Interviewer: What surface of the target does this minibinder cover?

Designer: A largely hydrophobic helix face and its neighbouring loops, edged by acidic residues, on a response regulator receiver domain-containing protein from Sphingobacteriaceae. All structures and binding outcomes here are computed, not measured.

Interviewer: The target sequence is: MIKKILICDDDEGILDITGLLLESYGYQVTLEPDSSLLIPRIRSEKPDLLIIDIWMPILMGDEIVRILKKDEETAGIPVIMFSASRESKRIASEVGADDYIAKPFNIEDLTNKIRALE

The starting binder, 71 residues long, is: MKYIPLEELRRRLRGAFKGNRPYVEERDRPEFEALQRATEEARTADEAQRVLARLLEFMQRAFAKWKARNQ

Backbone model:
């Protein structure tokens, strides 16, 4: 059962609305706009699900997911990647993400994808 | 639904309005601004929660329109 969700995206609008949406569904949500702080936060928060934007200015989400999937402590955490609709689907698959969603996303699509991973 | 105290919810709604304005087309701005006003006028957490529900419905439509314009 997914209860704790960590979201990393440098787009404040997407981050804020996604957090409010998921909290309205009863999830505990942590928002992280700074990709450089993401891995330490994952290790301290131990979330049940990660939602990570691929394209971020300091550390790319695909690089972060590669790190997480190789570390036994974090490899088991499901990952949904936020993506632009260009190359993002392929990249999400290559790094081992469990699903992806184009942003700005359809709100019902996001909640359906989360439930599918439970 | 998770209970969020009024002033915390108001603060977070303000941030959501600010961050999501770029996704809202000109003809939909009056509805967006009405939701902003309703956020400031809310006097209970329940009232602010209803504004949140309306904002989520509005933004679902705004995101769909934005995506169609930027394909």

Each candidate is compared with the parent, the best design so far, and residues are the binder's unless called the target's. Loop residue Y23 hydrogen-bonds to target D11 and rests against target I14 and P104. Is binding impaired by Y23→F?

Designer: Yes, predicted binding is impaired. Phenylalanine keeps only target I14, which F63 stops touching. The missing hydroxyl probably anchors the ring in the parent.

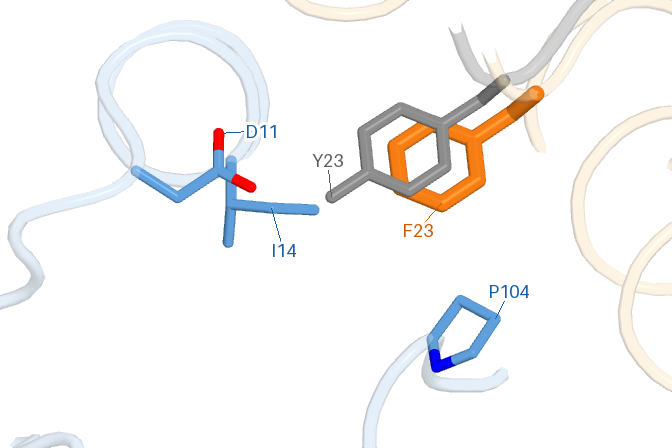
Y23→F, with the old side chain gray, the new one orange, and target D11, I14 and P104 blue. These views use one predicted model apiece and draw its polar contacts as dashes; a bond that most other predictions lack is treated as absent in the text.

Interviewer: Q60, in helix 3, touches target I107. Is binding lost with Q60→H?

Designer: Modelled binding declines. Histidine reaches target I14, P104 and F105, bonding to the last one's backbone, but the binder shifts and N20 and Y23 lose their hydrogen bonds, which may outweigh the gain.

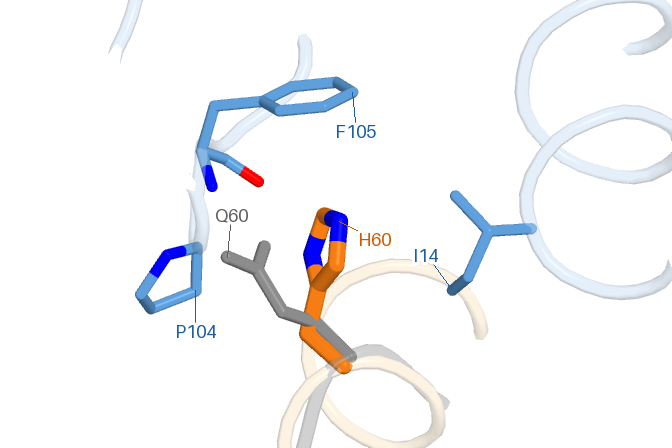
Q60→H beside target I14, P104 and F105.

Interviewer: R12, in helix 1, lies against target L20 and forms a salt bridge with target E23. Rate R12→A: helps, hurts, or neutral?

Designer: It hurts badly in the prediction, and no reliable binding arrangement emerges. Alanine lacks both the charge and the long stem, which likely help locate the helix.

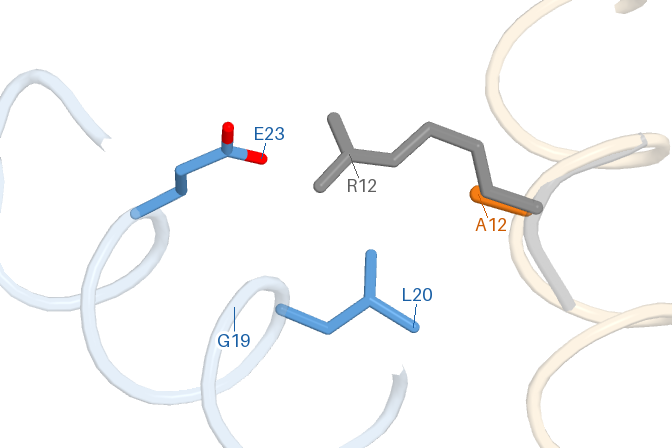
R12→A beside target G19, L20 and E23.

Interviewer: F63, in helix 3, covers target I14, I17 and P104. Is F63→W, together with R12→N at the salt bridge, harmful or helpful to the complex?

Designer: Harmful, as computed. N12 keeps target L20 without the bridge, W63 meets target G13 and I14, and the binder moves. Neither substitution can be blamed alone.

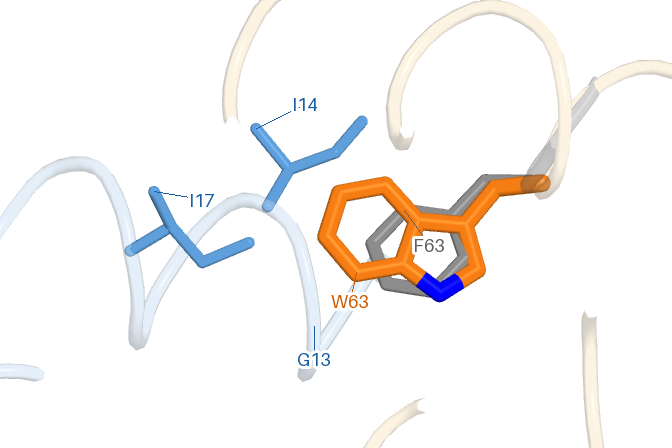
F63→W beside target G13, I14 and I17.

Interviewer: M1, in the opening loop, touches target S24. Is binding impaired by M1→N?

Designer: No, it's predicted to be preserved, and the parent stays. Asparagine finds no lasting contact, suggesting that methionine's contributes little.

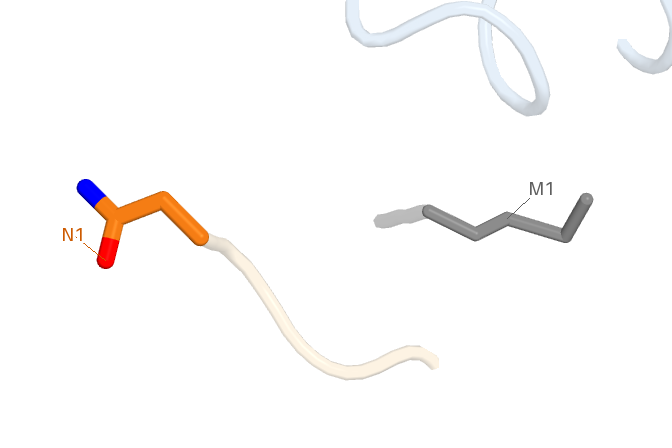
M1→N, with no target residue near enough to draw.

Interviewer: Back to the ring covering target I14, I17 and P104. Is binding lost with F63→Y?

Designer: No, modelled binding is preserved, so the parent stands. Tyrosine keeps all three contacts, and its hydroxyl seems to be accommodated without benefit.

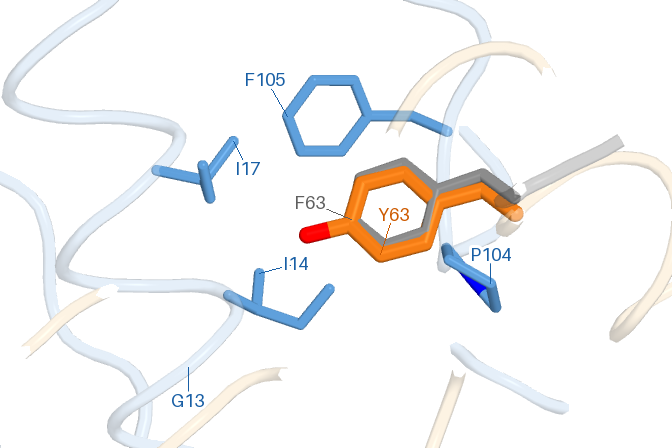
F63→Y among target G13, I14, I17, P104 and F105.

Interviewer: Rate R12→L, replacing the arginine that meets target L20 and E23: helps, hurts, or neutral?

Designer: It's expected to hurt severely, and the binder can't be placed with confidence. Leucine is hydrophobic but cannot pair with glutamate, so a greasy side chain alone appears insufficient.

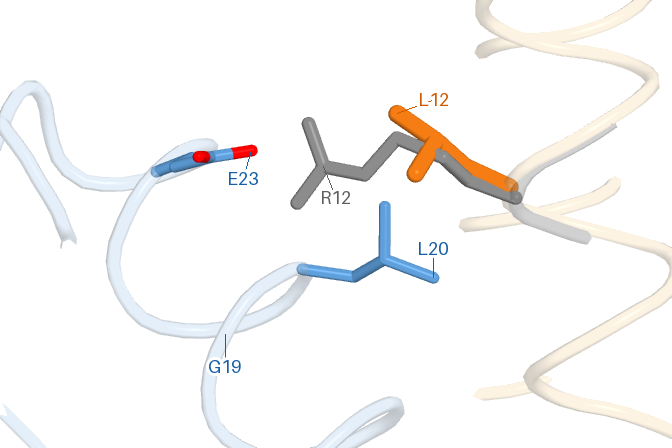
R12→L near target G19, L20 and E23.

Interviewer: L55, in helix 3, sits against target I17. Is L55→H harmful or helpful to the complex?

Designer: Very harmful, by prediction. Histidine still touches target I17, but the binder shifts and N20 leaves target G13. A polar ring probably suits this hydrophobic spot poorly.

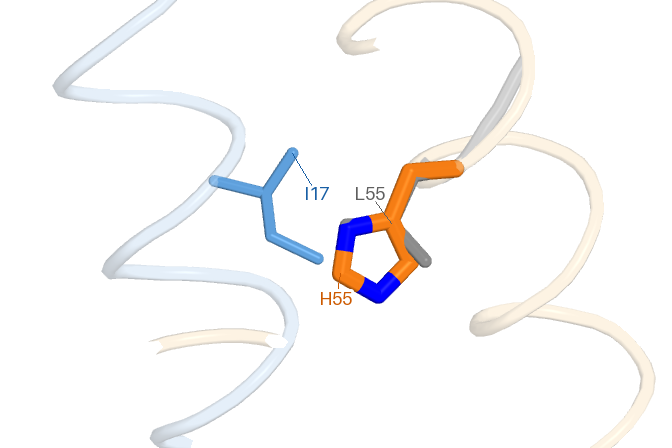
L55→H beside target I17.

Interviewer: Is binding impaired by M1→H, again replacing the methionine on target S24?

Designer: No, computed binding is preserved, and the parent remains. Histidine only grazes target G26, consistent with a tolerant chain end.

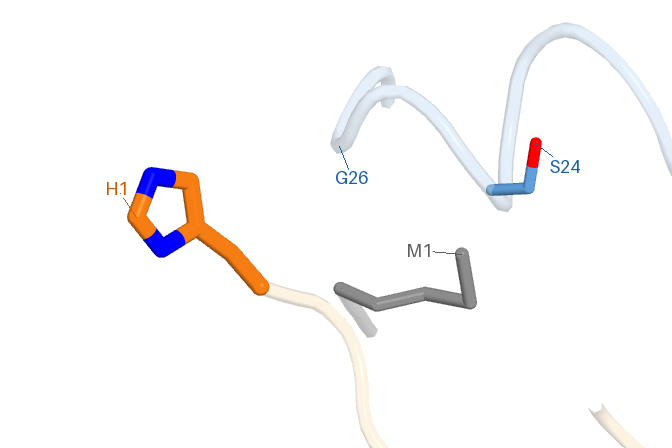
M1→H near target S24 and G26.

Interviewer: L13, in helix 1, just brushes target L20. Is binding lost with L13→V?

Designer: Predicted binding declines. Valine brushes the same residue, but Y23 loses target D11 and I14, despite added packing elsewhere. The shorter, beta-branched side chain may alter how the binder's helices settle together.

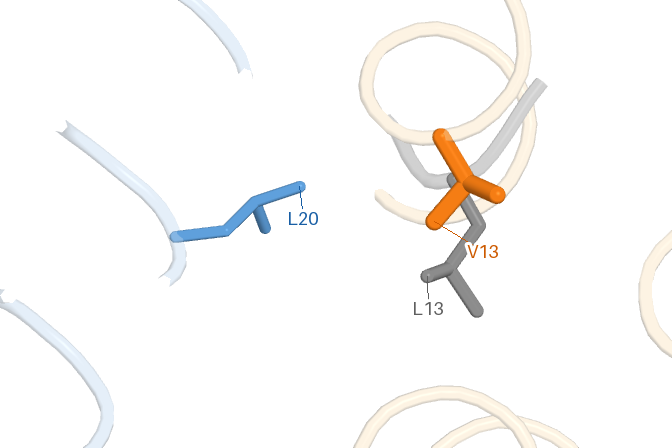
L13→V beside target L20.

Interviewer: N20, in helix 1, nestles against target G13 and hydrogen-bonds to its backbone. Rate N20→H: helps, hurts, or neutral?

Designer: It hurts greatly in the model, leaving no dependable placement. Glycine lets a partner approach closely, and a ring may be too bulky there.

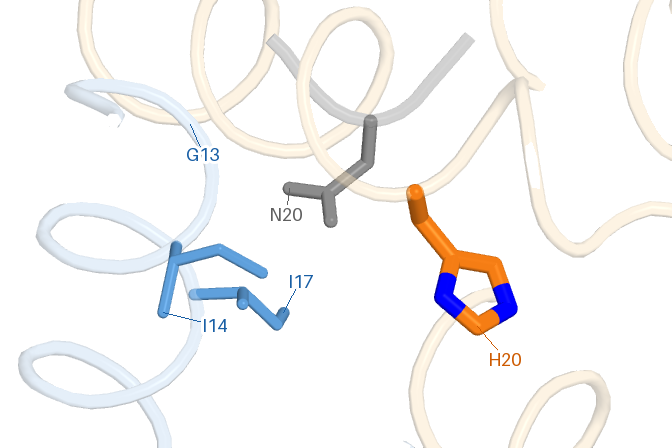
N20→H near target G13, I14 and I17.

Interviewer: Is F63→S, removing the ring from target I14, I17 and P104, harmful or helpful to the complex?

Designer: Helpful, as predicted, and this candidate becomes the parent. Serine hydrogen-bonds to target D11 and the binder shifts. N20 and Y23 lose their hydrogen bonds, while I4 and Q49 gain target S24 and L9 gains target L20. A small polar residue may permit a better overall fit than the rings do.

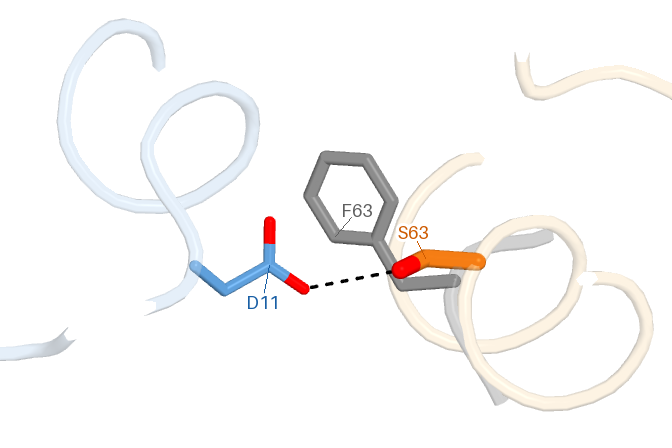
F63→S beside target D11.

Interviewer: In this parent, N20 still lies against target G13. Is binding lost with N20→F?

Designer: Yes, expected binding falls sharply. Phenylalanine holds no stable contact, and the binder moves, giving up those gains at I4, L9 and Q49. Bulk again seems the problem, since the hydrogen bond is already absent.

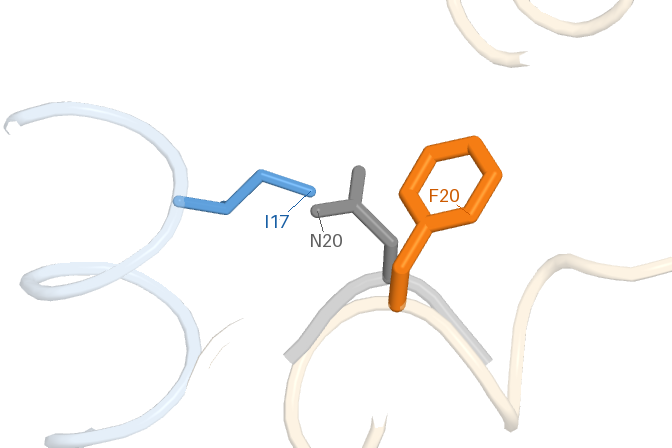
N20→F near target I17.

Interviewer: M1 now touches target G26, while R61, in helix 3, has no consistent target contact. Is binding impaired by M1→Q with R61→V?

Designer: Not at all; predicted binding is enhanced, and both carry forward. Q1 only skims target Y25 and G26, and V61 has no settled partner. The contacts don't explain the gain, and neither substitution gets sole credit.

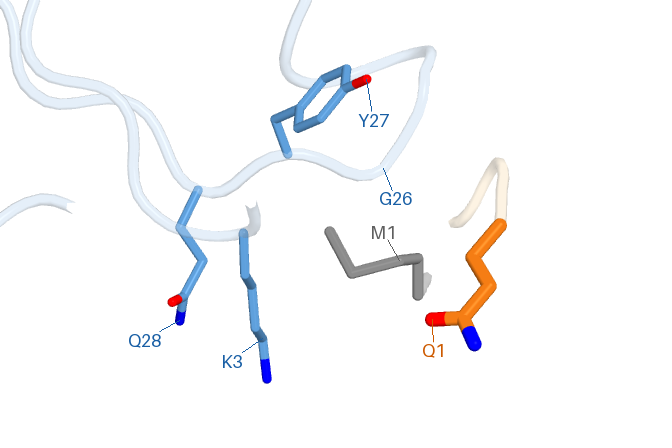
M1→Q near target K3, G26, Y27 and Q28.

Interviewer: E57, in helix 3, touches target N106 and sits near the like-charged target E108. Is binding lost with E57→F?

Designer: No, it's preserved in the model, and the parent is kept. Phenylalanine spreads over target P104, F105 and N106. Neither that extra contact nor removing the charge brings an evident advantage.

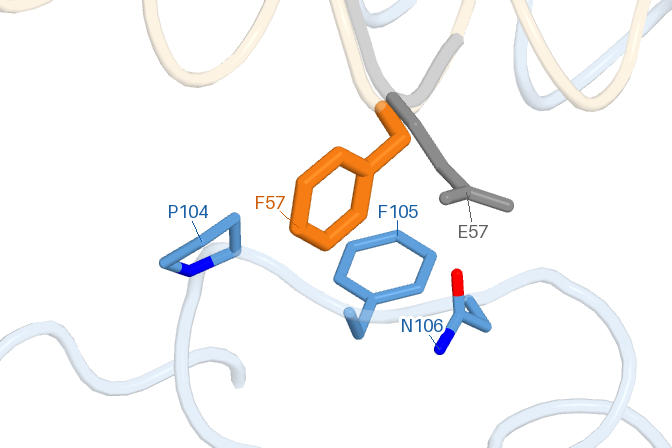
E57→F beside target P104, F105 and N106.

Interviewer: I4, in the opening loop, rests on target E23 and S24. Rate I4→Y: helps, hurts, or neutral?

Designer: It's predicted to hurt. Tyrosine hydrogen-bonds to target E23 and reaches target L20, but L9, Q49 and L52 each lose a contact. The larger ring may disturb the surrounding fit.

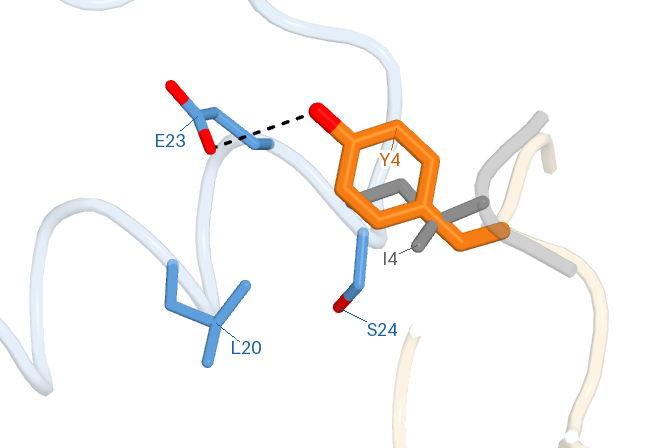
I4→Y beside target L20, E23 and S24.

Interviewer: K2, in the same loop, makes only glancing contact with target S24. Is K2→S harmful or helpful to the complex?

Designer: Helpful, as modelled, making this the parent. Serine's own contact is just as faint, but Y3 now settles against target S24 and Y25. The smaller neighbour perhaps lets the loop lie closer.

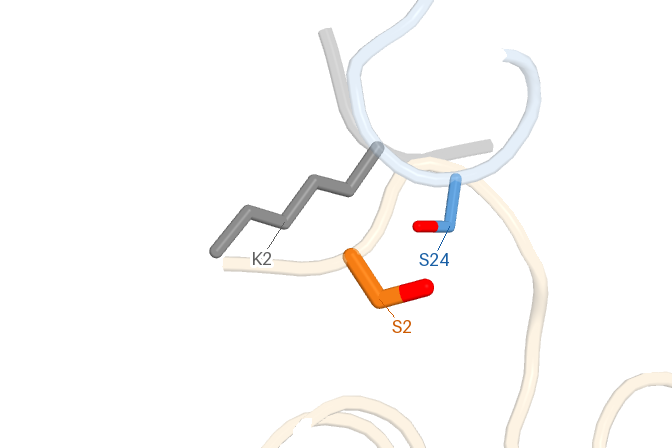
K2→S near target S24.

Interviewer: R12 still meets target L20 and E23. Is binding impaired by R12→I?

Designer: Yes, heavily impaired in the prediction, with no trustworthy placement. As with alanine and leucine, replacing the salt bridge with a nonpolar side chain is the likely cause.

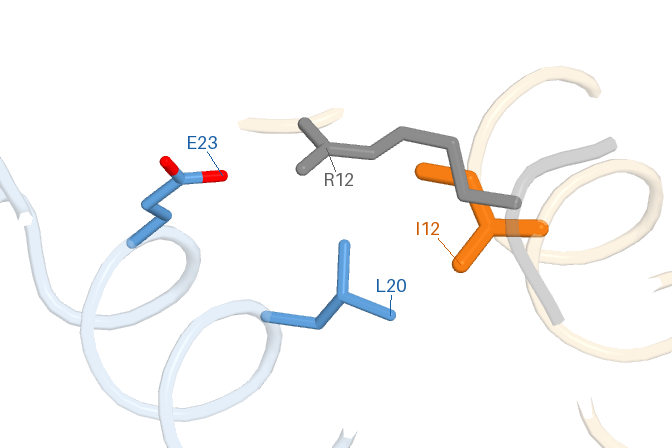
R12→I beside target L20 and E23.

Interviewer: K67, in helix 3, forms a salt bridge with target D11. Is binding lost with K67→F?

Designer: No, computed binding is preserved, and the parent stays. Phenylalanine scarcely reaches target D11. This bridge seems dispensable, perhaps because S63 also engages that aspartate.

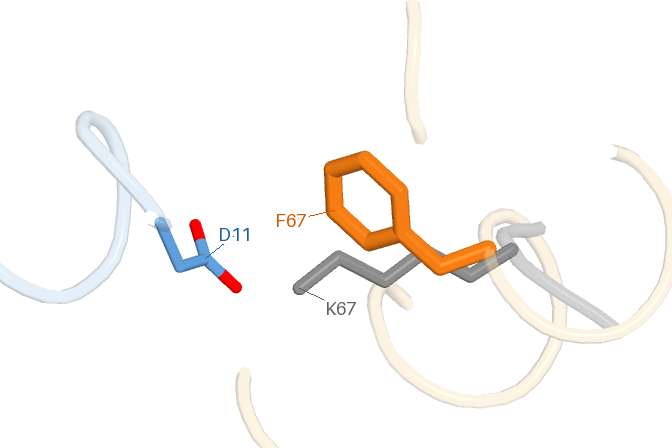
K67→F beside target D11.

Interviewer: Which candidate ranks best overall?

Designer: The one carrying M1→Q, K2→S, R61→V and F63→S. Its predicted binding is far better than the start's, and its interface is confidently modelled. Its sequence is: QSYIPLEELRRRLRGAFKGNRPYVEERDRPEFEALQRATEEARTADEAQRVLARLLEFMQVASAKWKARNQ

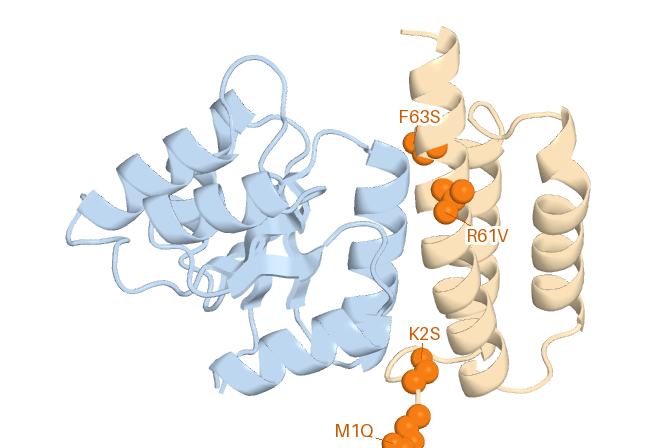
The final complex, with the target pale blue, the binder pale orange, and side chains that differ from the start as orange spheres.

Interviewer: What does this target want from a binder?

Designer: The predictions favor a hydrophobic centre with well-placed polar edges. L9, L52, L55, L56 and M59 cover the patch formed by target I17, L20 and L21. Arginine is favored at position 12, spanning target L20 and E23, and compact asparagine at 20, against target G13. Serine at 63 engages target D11, while Q60 bonds to the backbone of target F105. At the other edge, Y3, I4 and Q49 surround target S24, with serine preferred to lysine at position 2.

They disfavor nonpolar replacements at 12, rings at 20, histidine at 55 or 60, valine at 13, tyrosine at 4 and, at least in the starting arrangement, losing the Y23 hydroxyl. A substitution that adds contacts of its own can still weaken predicted binding, so judge it by what the whole interface keeps.